The starting design is a 114-residue nanobody (VHH) that sits against a PRC-barrel domain-containing protein from a Thermoprotei archaeon, using all three CDR loops and part of its framework.

Target sequence: MSRKISDKEIIGKQVIDTSGKVVGVVESIVITEKAAQGVELVIKKIVKIGPRTKETKINIPFSYVLQVGDVILLNRSVD

Starting binder sequence: QVQLVESGGGLVQAGGSLRLSCAASGSIASALLAGWYRQAPGKQRELVAAILVGGITAYADSVKGRFTLSRDNAKNTVYLQMNSLKPEDTAVYYCNVLLRRMYWGQGTQVTVSS

Computed backbone of the complex, before any changes:
Amino acid sequence: MSRKISDKEIIGKQVIDTSGKVVGVVESIVITEKAAQGVELVIKKIVKIGPRTKETKINIPFSYVLQVGDVILLNRSVD
Amino acid sequence: QVQLVESGGGLVQAGGSLRLSCAASGSIASALLAGWYRQAPGKQRELVAAILVGGITAYADSVKGRFTLSRDNAKNTVYLQMNSLKPEDTAVYYCNVLLRRMYWGQGTQVTVSS
Repeated sequence: MSRKISDKEIIGKQVIDTSGKVVGVVESIVITEKAAQGVELVIKKIVKIGPRTKETKINIPFSYVLQVGDVILLNRSVD
Repeated sequence: QVQLVESGGGLVQAGGSLRLSCAASGSIASALLAGWYRQAPGKQRELVAAILVGGITAYADSVKGRFTLSRDNAKNTVYLQMNSLKPEDTAVYYCNVLLRRMYWGQGTQVTVSS
């Protein structure tokens, strides 16, 4: 099963990929023992649909993290 | 700037053991993550084992009970004890440490022959 952990150095920070795109904001860190990546960031993303907005979530492997500062930089682009 | 140097890889027969070491050139006591990933030819890099902040550990399901991750903060070193090795464990093993940046070692080859 998965386990969530809280880390104030990571939770709530914007995530930016190598193309300069804001991927979203970190909501949580999940440990999923059966997944090949094992440790993932859960990213909350706001998507515009016409005049409305929608919140979606994506998971990215923790191994994609390049740097943690005021924002989190990734080592590749994410779609 | 932190440099990570892996050692302890090599050729071993199935059922054997290896101990990997990852020596850091600076303190790793405040690391948000320290651990090991591996990559076999033609495959994606995958988690092997990691220690997260708070001492929470994660192991790939395929290595649980066989591999043990440990850290010696006084020596700025991360270890991976690998027991009961299988040919499927053959890969390049990379250590990594997340301080403000994610540092990766250059990798050490582990080859398990039958």

Residues are numbered sequentially along each chain, without an antibody numbering scheme. All structures and binding effects described here are computed with a model, and none is measured.

In the binder's CDR3, Leu98 and Met102 rest on a hydrophobic patch formed by target Phe62, Val65, Leu66 and Val68. Binder Arg100 and Met102 also make backbone hydrogen bonds with target Val68 and Leu66, respectively. In CDR1, Leu33 meets target Phe62, while Leu32 lies against target Glu9 and Ile10.

CDR2 covers a second group of hydrophobic residues, with Leu52 against target Ile5, Ile31 and Val39, and Ile56 also on Ile5. From the framework, Tyr37 and Trp104 touch target Ser63, and Lys64 forms a salt bridge with target Glu33.

## Step 1: R101G

Binder Arg101, in CDR3, only grazes target Leu66 and Gln67. When R101G is introduced, the predicted complex is much weaker than with the parent sequence, the best design so far. The model finds no reliable placement for the variant. Such light contacts hardly explain the loss, but glycine's flexibility may unsettle the backbone hydrogen bonds on either side.

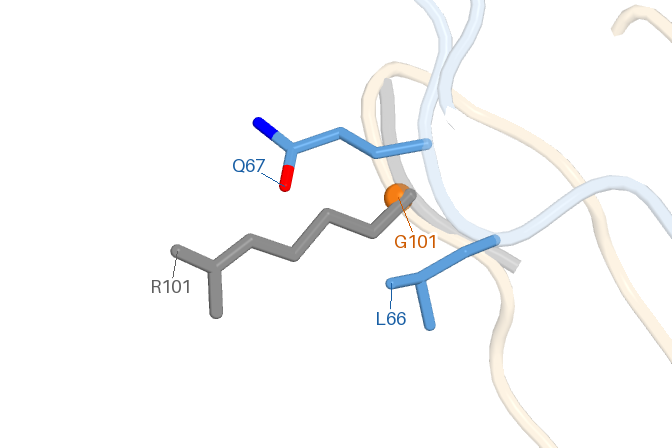
R101G is shown with the old side chain in gray, the new residue in orange, and target Leu66 and Gln67 in blue. Each close-up shows one of several predicted models, with close polar atoms joined by dashes; only those that persist from model to model count as bonds in the text.

## Step 2: A58I

Binder Ala58, in CDR2, lies just within reach of target Arg3, Ile31 and Val39. For the binder in this complex, A58I is predicted to reduce affinity. The variant's position on the target is uncertain, though a plausible reading is that branched isoleucine needs more room than this site offers.

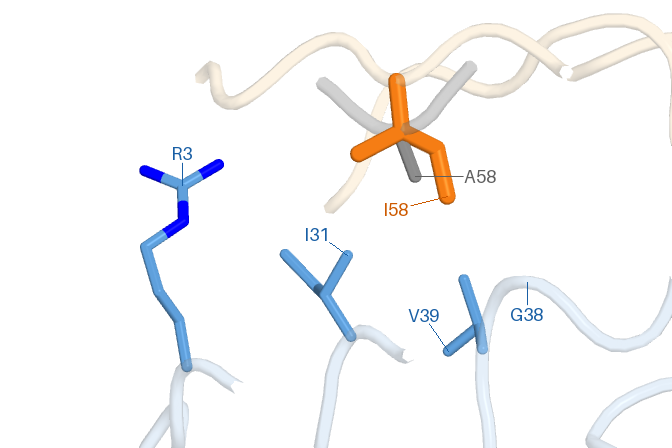
A58I is shown with target Arg3, Ile31, Gly38 and Val39.

## Step 3: M102F

Binder Met102 lies against target Phe62, Val65 and Leu66 and pairs its backbone with Leu66. Our calculations indicate that M102F strongly disfavors complex formation, and no dependable bound structure emerges. Phenylalanine is still hydrophobic, but its rigid ring probably cannot follow the surface as flexible methionine does.

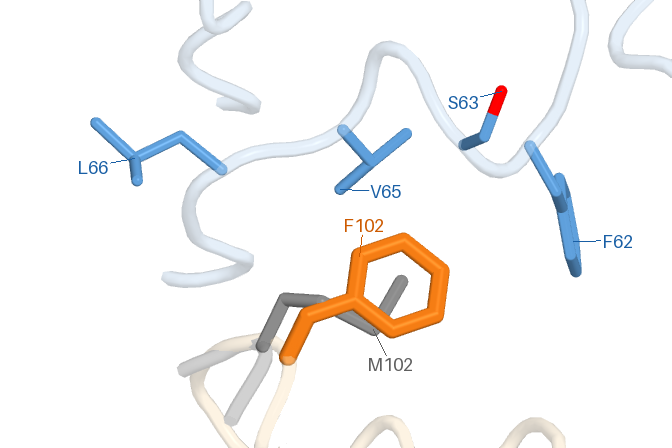
M102F is shown with target Phe62, Ser63, Val65 and Leu66.

## Step 4: L32R

Binder Leu32, in CDR1, contacts Glu9 and Ile10 on a target loop. With L32R, the modelled complex seems more loosely bound, and its geometry is unresolved. Arginine could in principle pair with Glu9, but losing leucine's nonpolar contact with Ile10 may matter more.

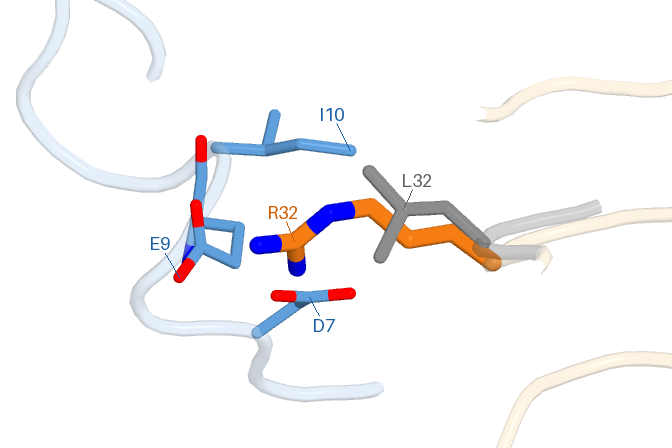
The L32R variant is laid onto the earlier design's pose, beside target Asp7, Glu9 and Ile10.

## Step 5: L98M

Binder Leu98, in CDR3, nestles among target Phe62, Val65 and Val68. With L98M, the binder likely ranks far below the parent sequence in predicted binding, and the model cannot place it with confidence. Both residues are hydrophobic and similar in size, which suggests that leucine's compact, branched shape matters here.

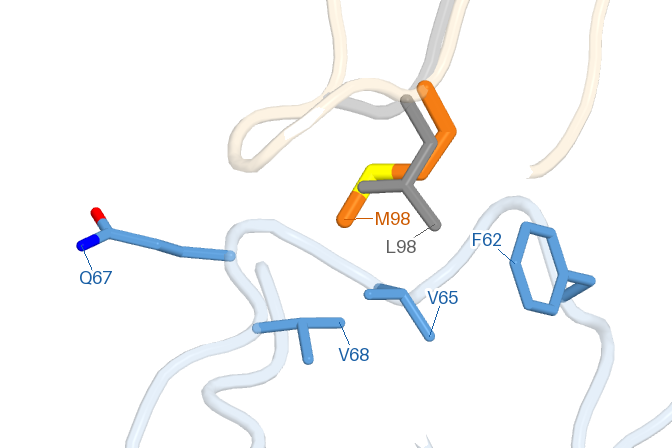
L98M is shown with target Phe62, Val65, Gln67 and Val68.

## Step 6: I56S

Binder Ile56, in CDR2, leans on Ile5 in a target strand. By the model's reckoning, the I56S variant is a weaker binder than the parent sequence. Its contacts cannot be assigned reliably, but small, polar serine would be expected to give up most of the hydrophobic contact with Ile5.

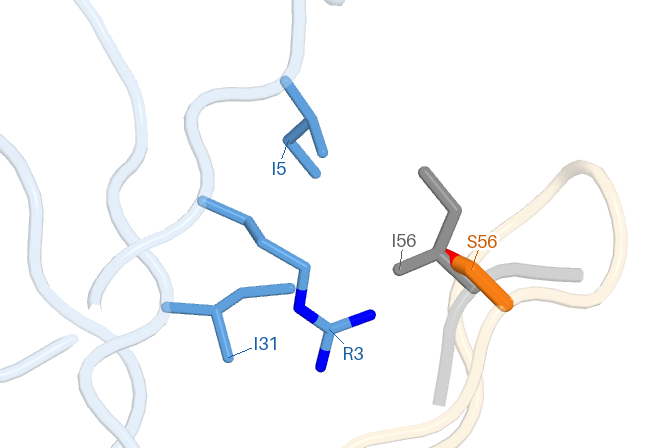
The I56S variant is laid onto the earlier design's pose, beside target Arg3, Ile5 and Ile31.

## Step 7: I56D

This substitution puts a negative charge where binder Ile56 meets target Ile5. When I56D is introduced, the computed complex is weaker and has no well-defined arrangement. Any attraction to nearby target Arg3 apparently fails to repay the cost of setting a carboxylate against a nonpolar side chain.

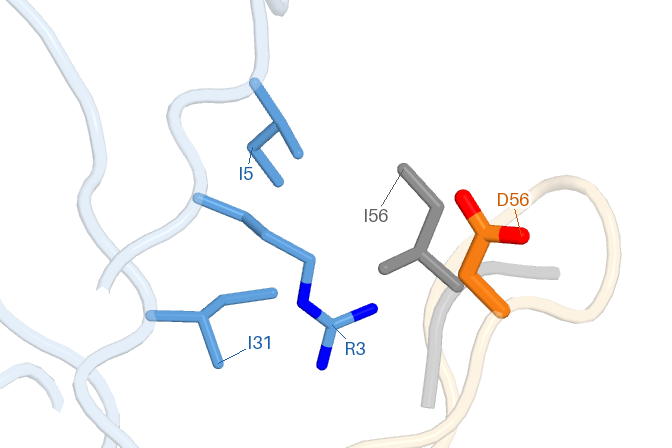
The I56D variant is overlaid on the earlier design's pose, with target Arg3, Ile5 and Ile31.

## Step 8: A58L

Leucine now replaces binder Ala58, which lightly touches target Arg3, Ile31 and Val39. In the modelled complex, A58L is an affinity-reducing substitution, with no trustworthy structure to inspect. Leucine branches farther from the backbone than isoleucine, so their shared outcome points more to bulk than to the position of the branch.

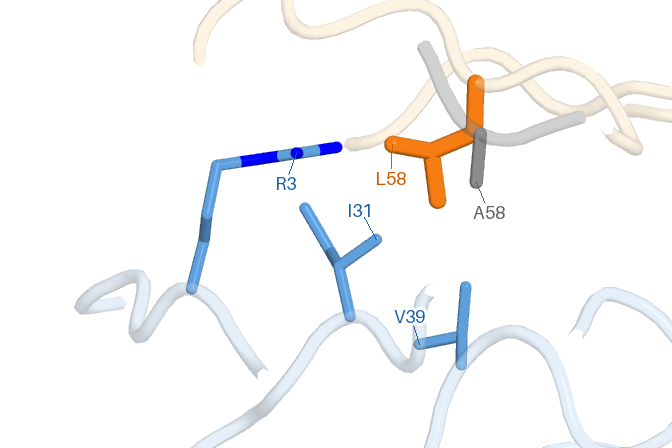
A58L is shown with target Arg3, Ile31 and Val39.

## Step 9: A34L

Binder Ala34, in CDR1, makes no consistent contact with the target. Our calculations indicate that A34L favors complex formation, and this variant becomes the parent sequence.

Leu34 has no consistent target contact either, so the contacts do not explain the gain. The larger side chain may fill space within the nanobody and steady its neighbours Leu32 and Leu33, which do meet the target, but that is conjecture.

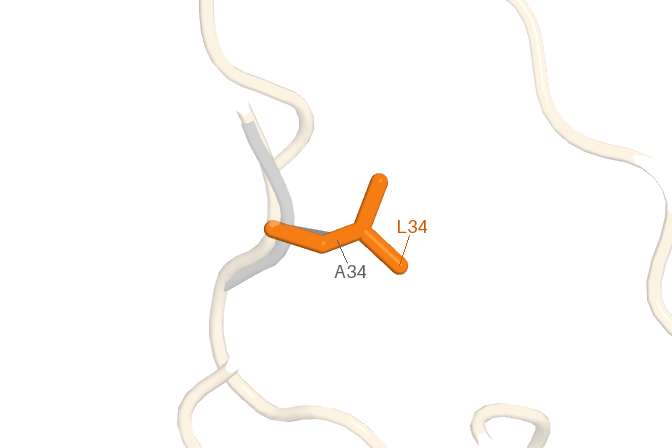
A34L is shown with no target residue close enough to be drawn.

## Step 10: M102E

With Leu34 carried forward, glutamate replaces binder Met102, which contacts target Phe62, Val65 and Leu66. With M102E, the predicted complex seems far more loosely bound.

The binder shifts, and Glu102 merely brushes target Ser63, losing both the hydrophobic contacts and the backbone bond to Leu66. Binder Leu32 leaves target Glu9 and Ile10 for Val65, and binder Leu33 gains target Val39. Binder Tyr37 trades target Ser63 for a hydrogen bond to the backbone of target Gln37. The hydrophobic patch probably accommodates a charge poorly, and the new contacts do not appear to compensate.

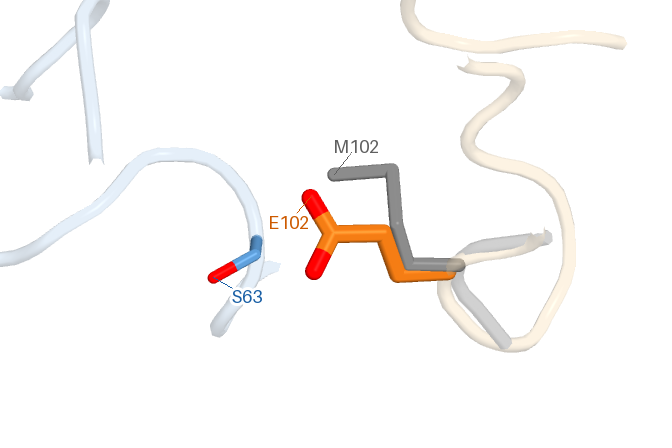
M102E is shown near target Ser63, with the old binder laid onto the new pose.

## Step 11: M102Y

Tyrosine is next in place of binder Met102, against target Phe62, Val65 and Leu66. With M102Y, the binder is expected to rank far below the parent sequence, and its placement is uncertain. Two aromatic residues and an acid now give the same result, suggesting that the site needs both nonpolar character and a slender, adaptable shape.

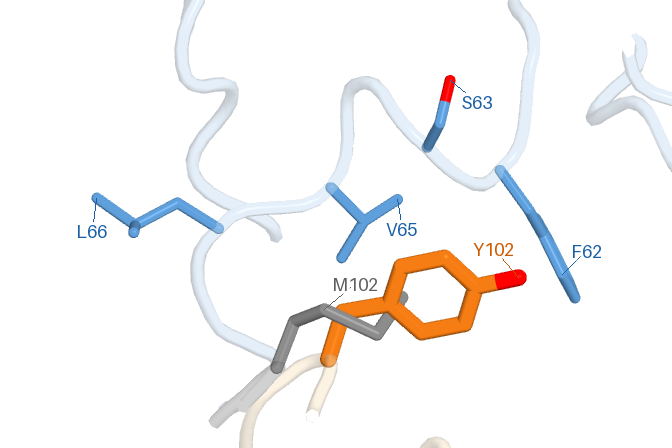
M102Y is shown with target Phe62, Ser63, Val65 and Leu66.

## Step 12: I56F

This step exchanges binder Ile56, on target Ile5, for a larger hydrophobic residue. The model rates the I56F variant a weaker binder than the parent sequence. Phe56 still rests on Ile5, so keeping the contact is not sufficient. Taken with serine and aspartate, the result suggests that a medium-sized aliphatic side chain fits best.

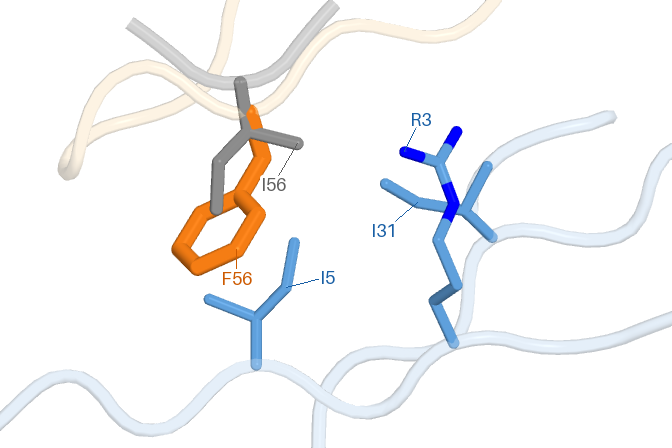
I56F is shown with target Arg3, Ile5 and Ile31.

## Step 13: Y59R

Binder Tyr59, in CDR2, makes only glancing contact with target Glu33. When Y59R is introduced, the predicted complex is about as tight as before, and the parent sequence keeps tyrosine. Arg59 likewise only skims Glu33, forming no salt bridge, which may be why the complementary charge brings no clear benefit.

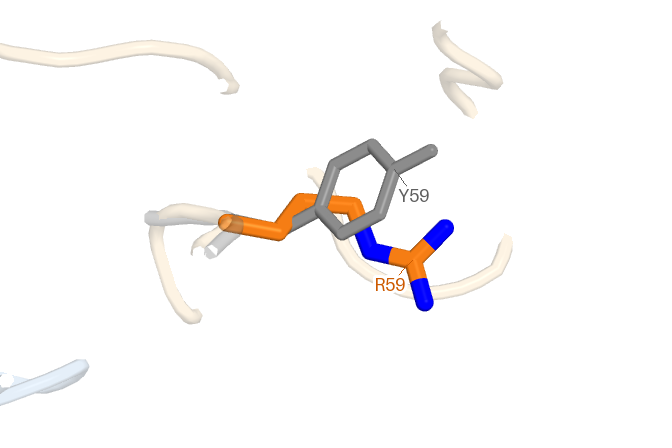
Y59R is shown with no target residue near enough to be drawn.

## Step 14: Y59W

Tryptophan now replaces binder Tyr59, at the fringe of target Glu33. For the binder on this target, Y59W is computed to lower affinity. Trp59 has no persistent target contact. Losing so faint a touch is an incomplete explanation, and the broad double ring may also be harder to accommodate than tyrosine or flexible arginine.

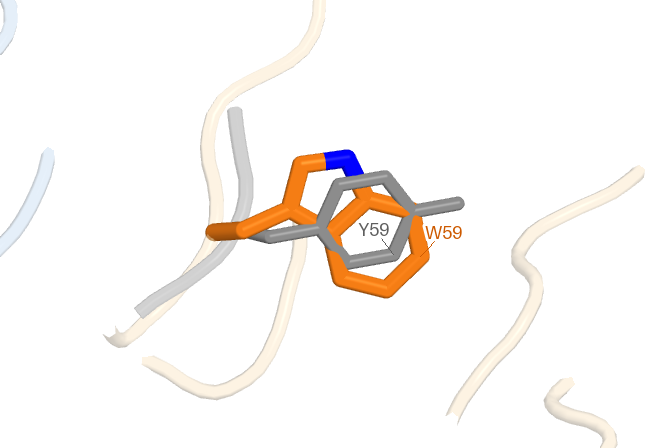
Y59W is shown without target residues, as none is close enough to be drawn.

## Step 15: L98E

This substitution puts an acid in place of binder Leu98, among target Phe62, Val65 and Val68. Our calculations indicate that L98E strongly disfavors complex formation, and they yield no convincing bound arrangement. Burying glutamate here would probably strip water from its charge without supplying a partner. Alongside L98M, this suggests that both shape and hydrophobicity count.

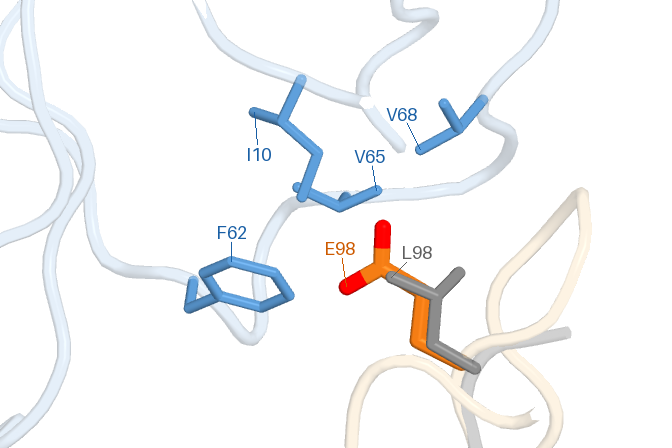
The L98E variant is laid onto the earlier design's pose, beside target Ile10, Phe62, Val65 and Val68.

## Step 16: A58V

In the current parent sequence, binder Ala58 sits against target Ile31. With A58V, the modelled complex seems less tightly bound. Val58 reaches both Ile31 and Val39 of the target, but binder Glu46, in the framework, loses its contact with target Ala36. As with isoleucine and leucine, extra bulk may disturb how the binder sits, even when it adds a local contact.

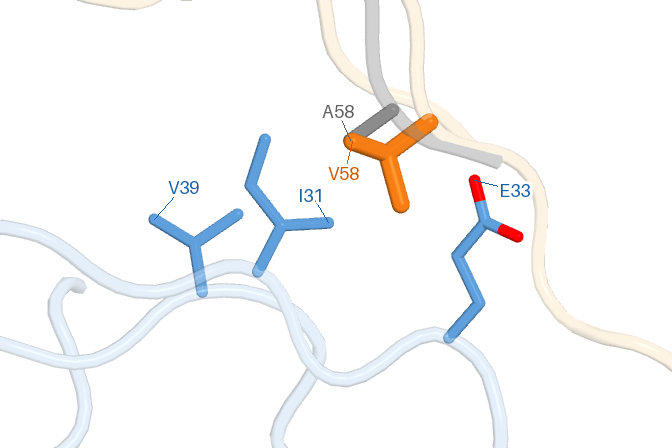
A58V is shown with target Ile31, Glu33 and Val39.

## Step 17: L33F

Binder Leu33, in CDR1, touches Phe62 in a target helix. With L33F, the binder likely ranks above the parent sequence in predicted binding, and the substitution is kept. Phe33 retains target Phe62 and also reaches target Val39. The larger ring plausibly links the hydrophobic surface under CDR3 with the one under CDR2.

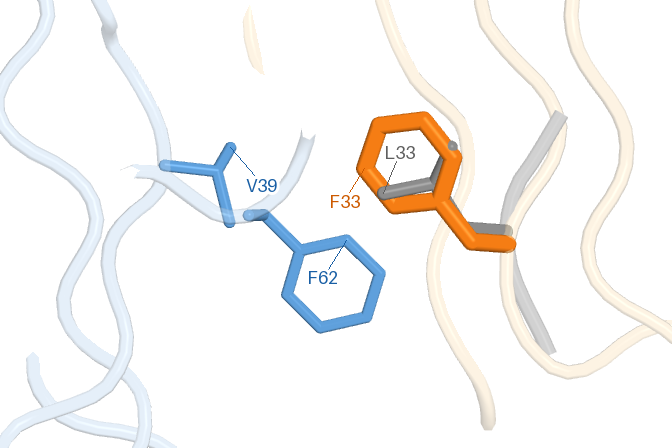
L33F is shown with target Val39 and Phe62.

## The resulting design

The best design overall is A34L/L33F: QVQLVESGGGLVQAGGSLRLSCAASGSIASALFLGWYRQAPGKQRELVAAILVGGITAYADSVKGRFTLSRDNAKNTVYLQMNSLKPEDTAVYYCNVLLRRMYWGQGTQVTVSS

Its predicted binding is far better than that of the starting design, although the model is only moderately confident in the interface.

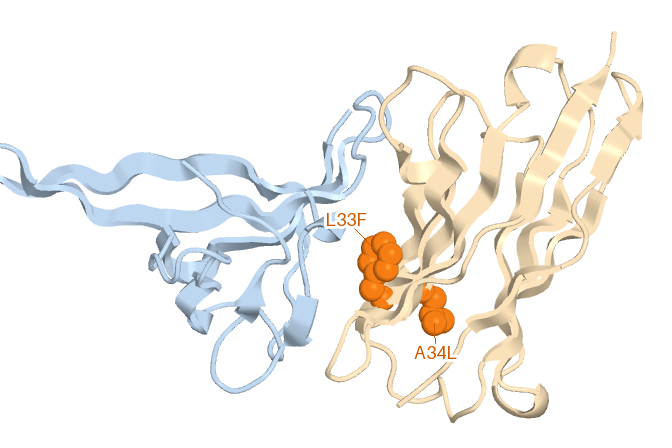
The whole final complex is shown with the target in pale blue, the binder in pale orange and the A34L/L33F side chains as orange spheres.

Against this target, the predictions favor closely fitted hydrophobic side chains. Binder Leu98 and Met102 appear central, covering the patch around target Phe62 and Val65, and even the hydrophobic replacements tried there carry large predicted costs. In CDR1, the model prefers phenylalanine at 33, spanning target Val39 and Phe62, and leucine at both 32 and 34, although the latter has no lasting target contact. In CDR2, it prefers aliphatic Ile56 against target Ile5 and small Ala58 beside target Ile31, while position 59 accepts tyrosine or arginine.

Other modelled contacts appear in both the starting and final designs but are untested by substitution. These include binder Leu52 on the target's hydrophobic strand residues, the salt bridge from binder Lys64 to target Glu33, and backbone hydrogen bonds from binder Leu47, Thr57, Asp61 and Arg100.

The predictions argue against the charges tried at binder positions 32, 56, 98 and 102, and against serine at 56, methionine at 98 and glycine at 101. They also disfavor added bulk where the existing residue already seems to fit: aromatic rings at 56 or 102, tryptophan at 59, and larger branched side chains in place of Ala58.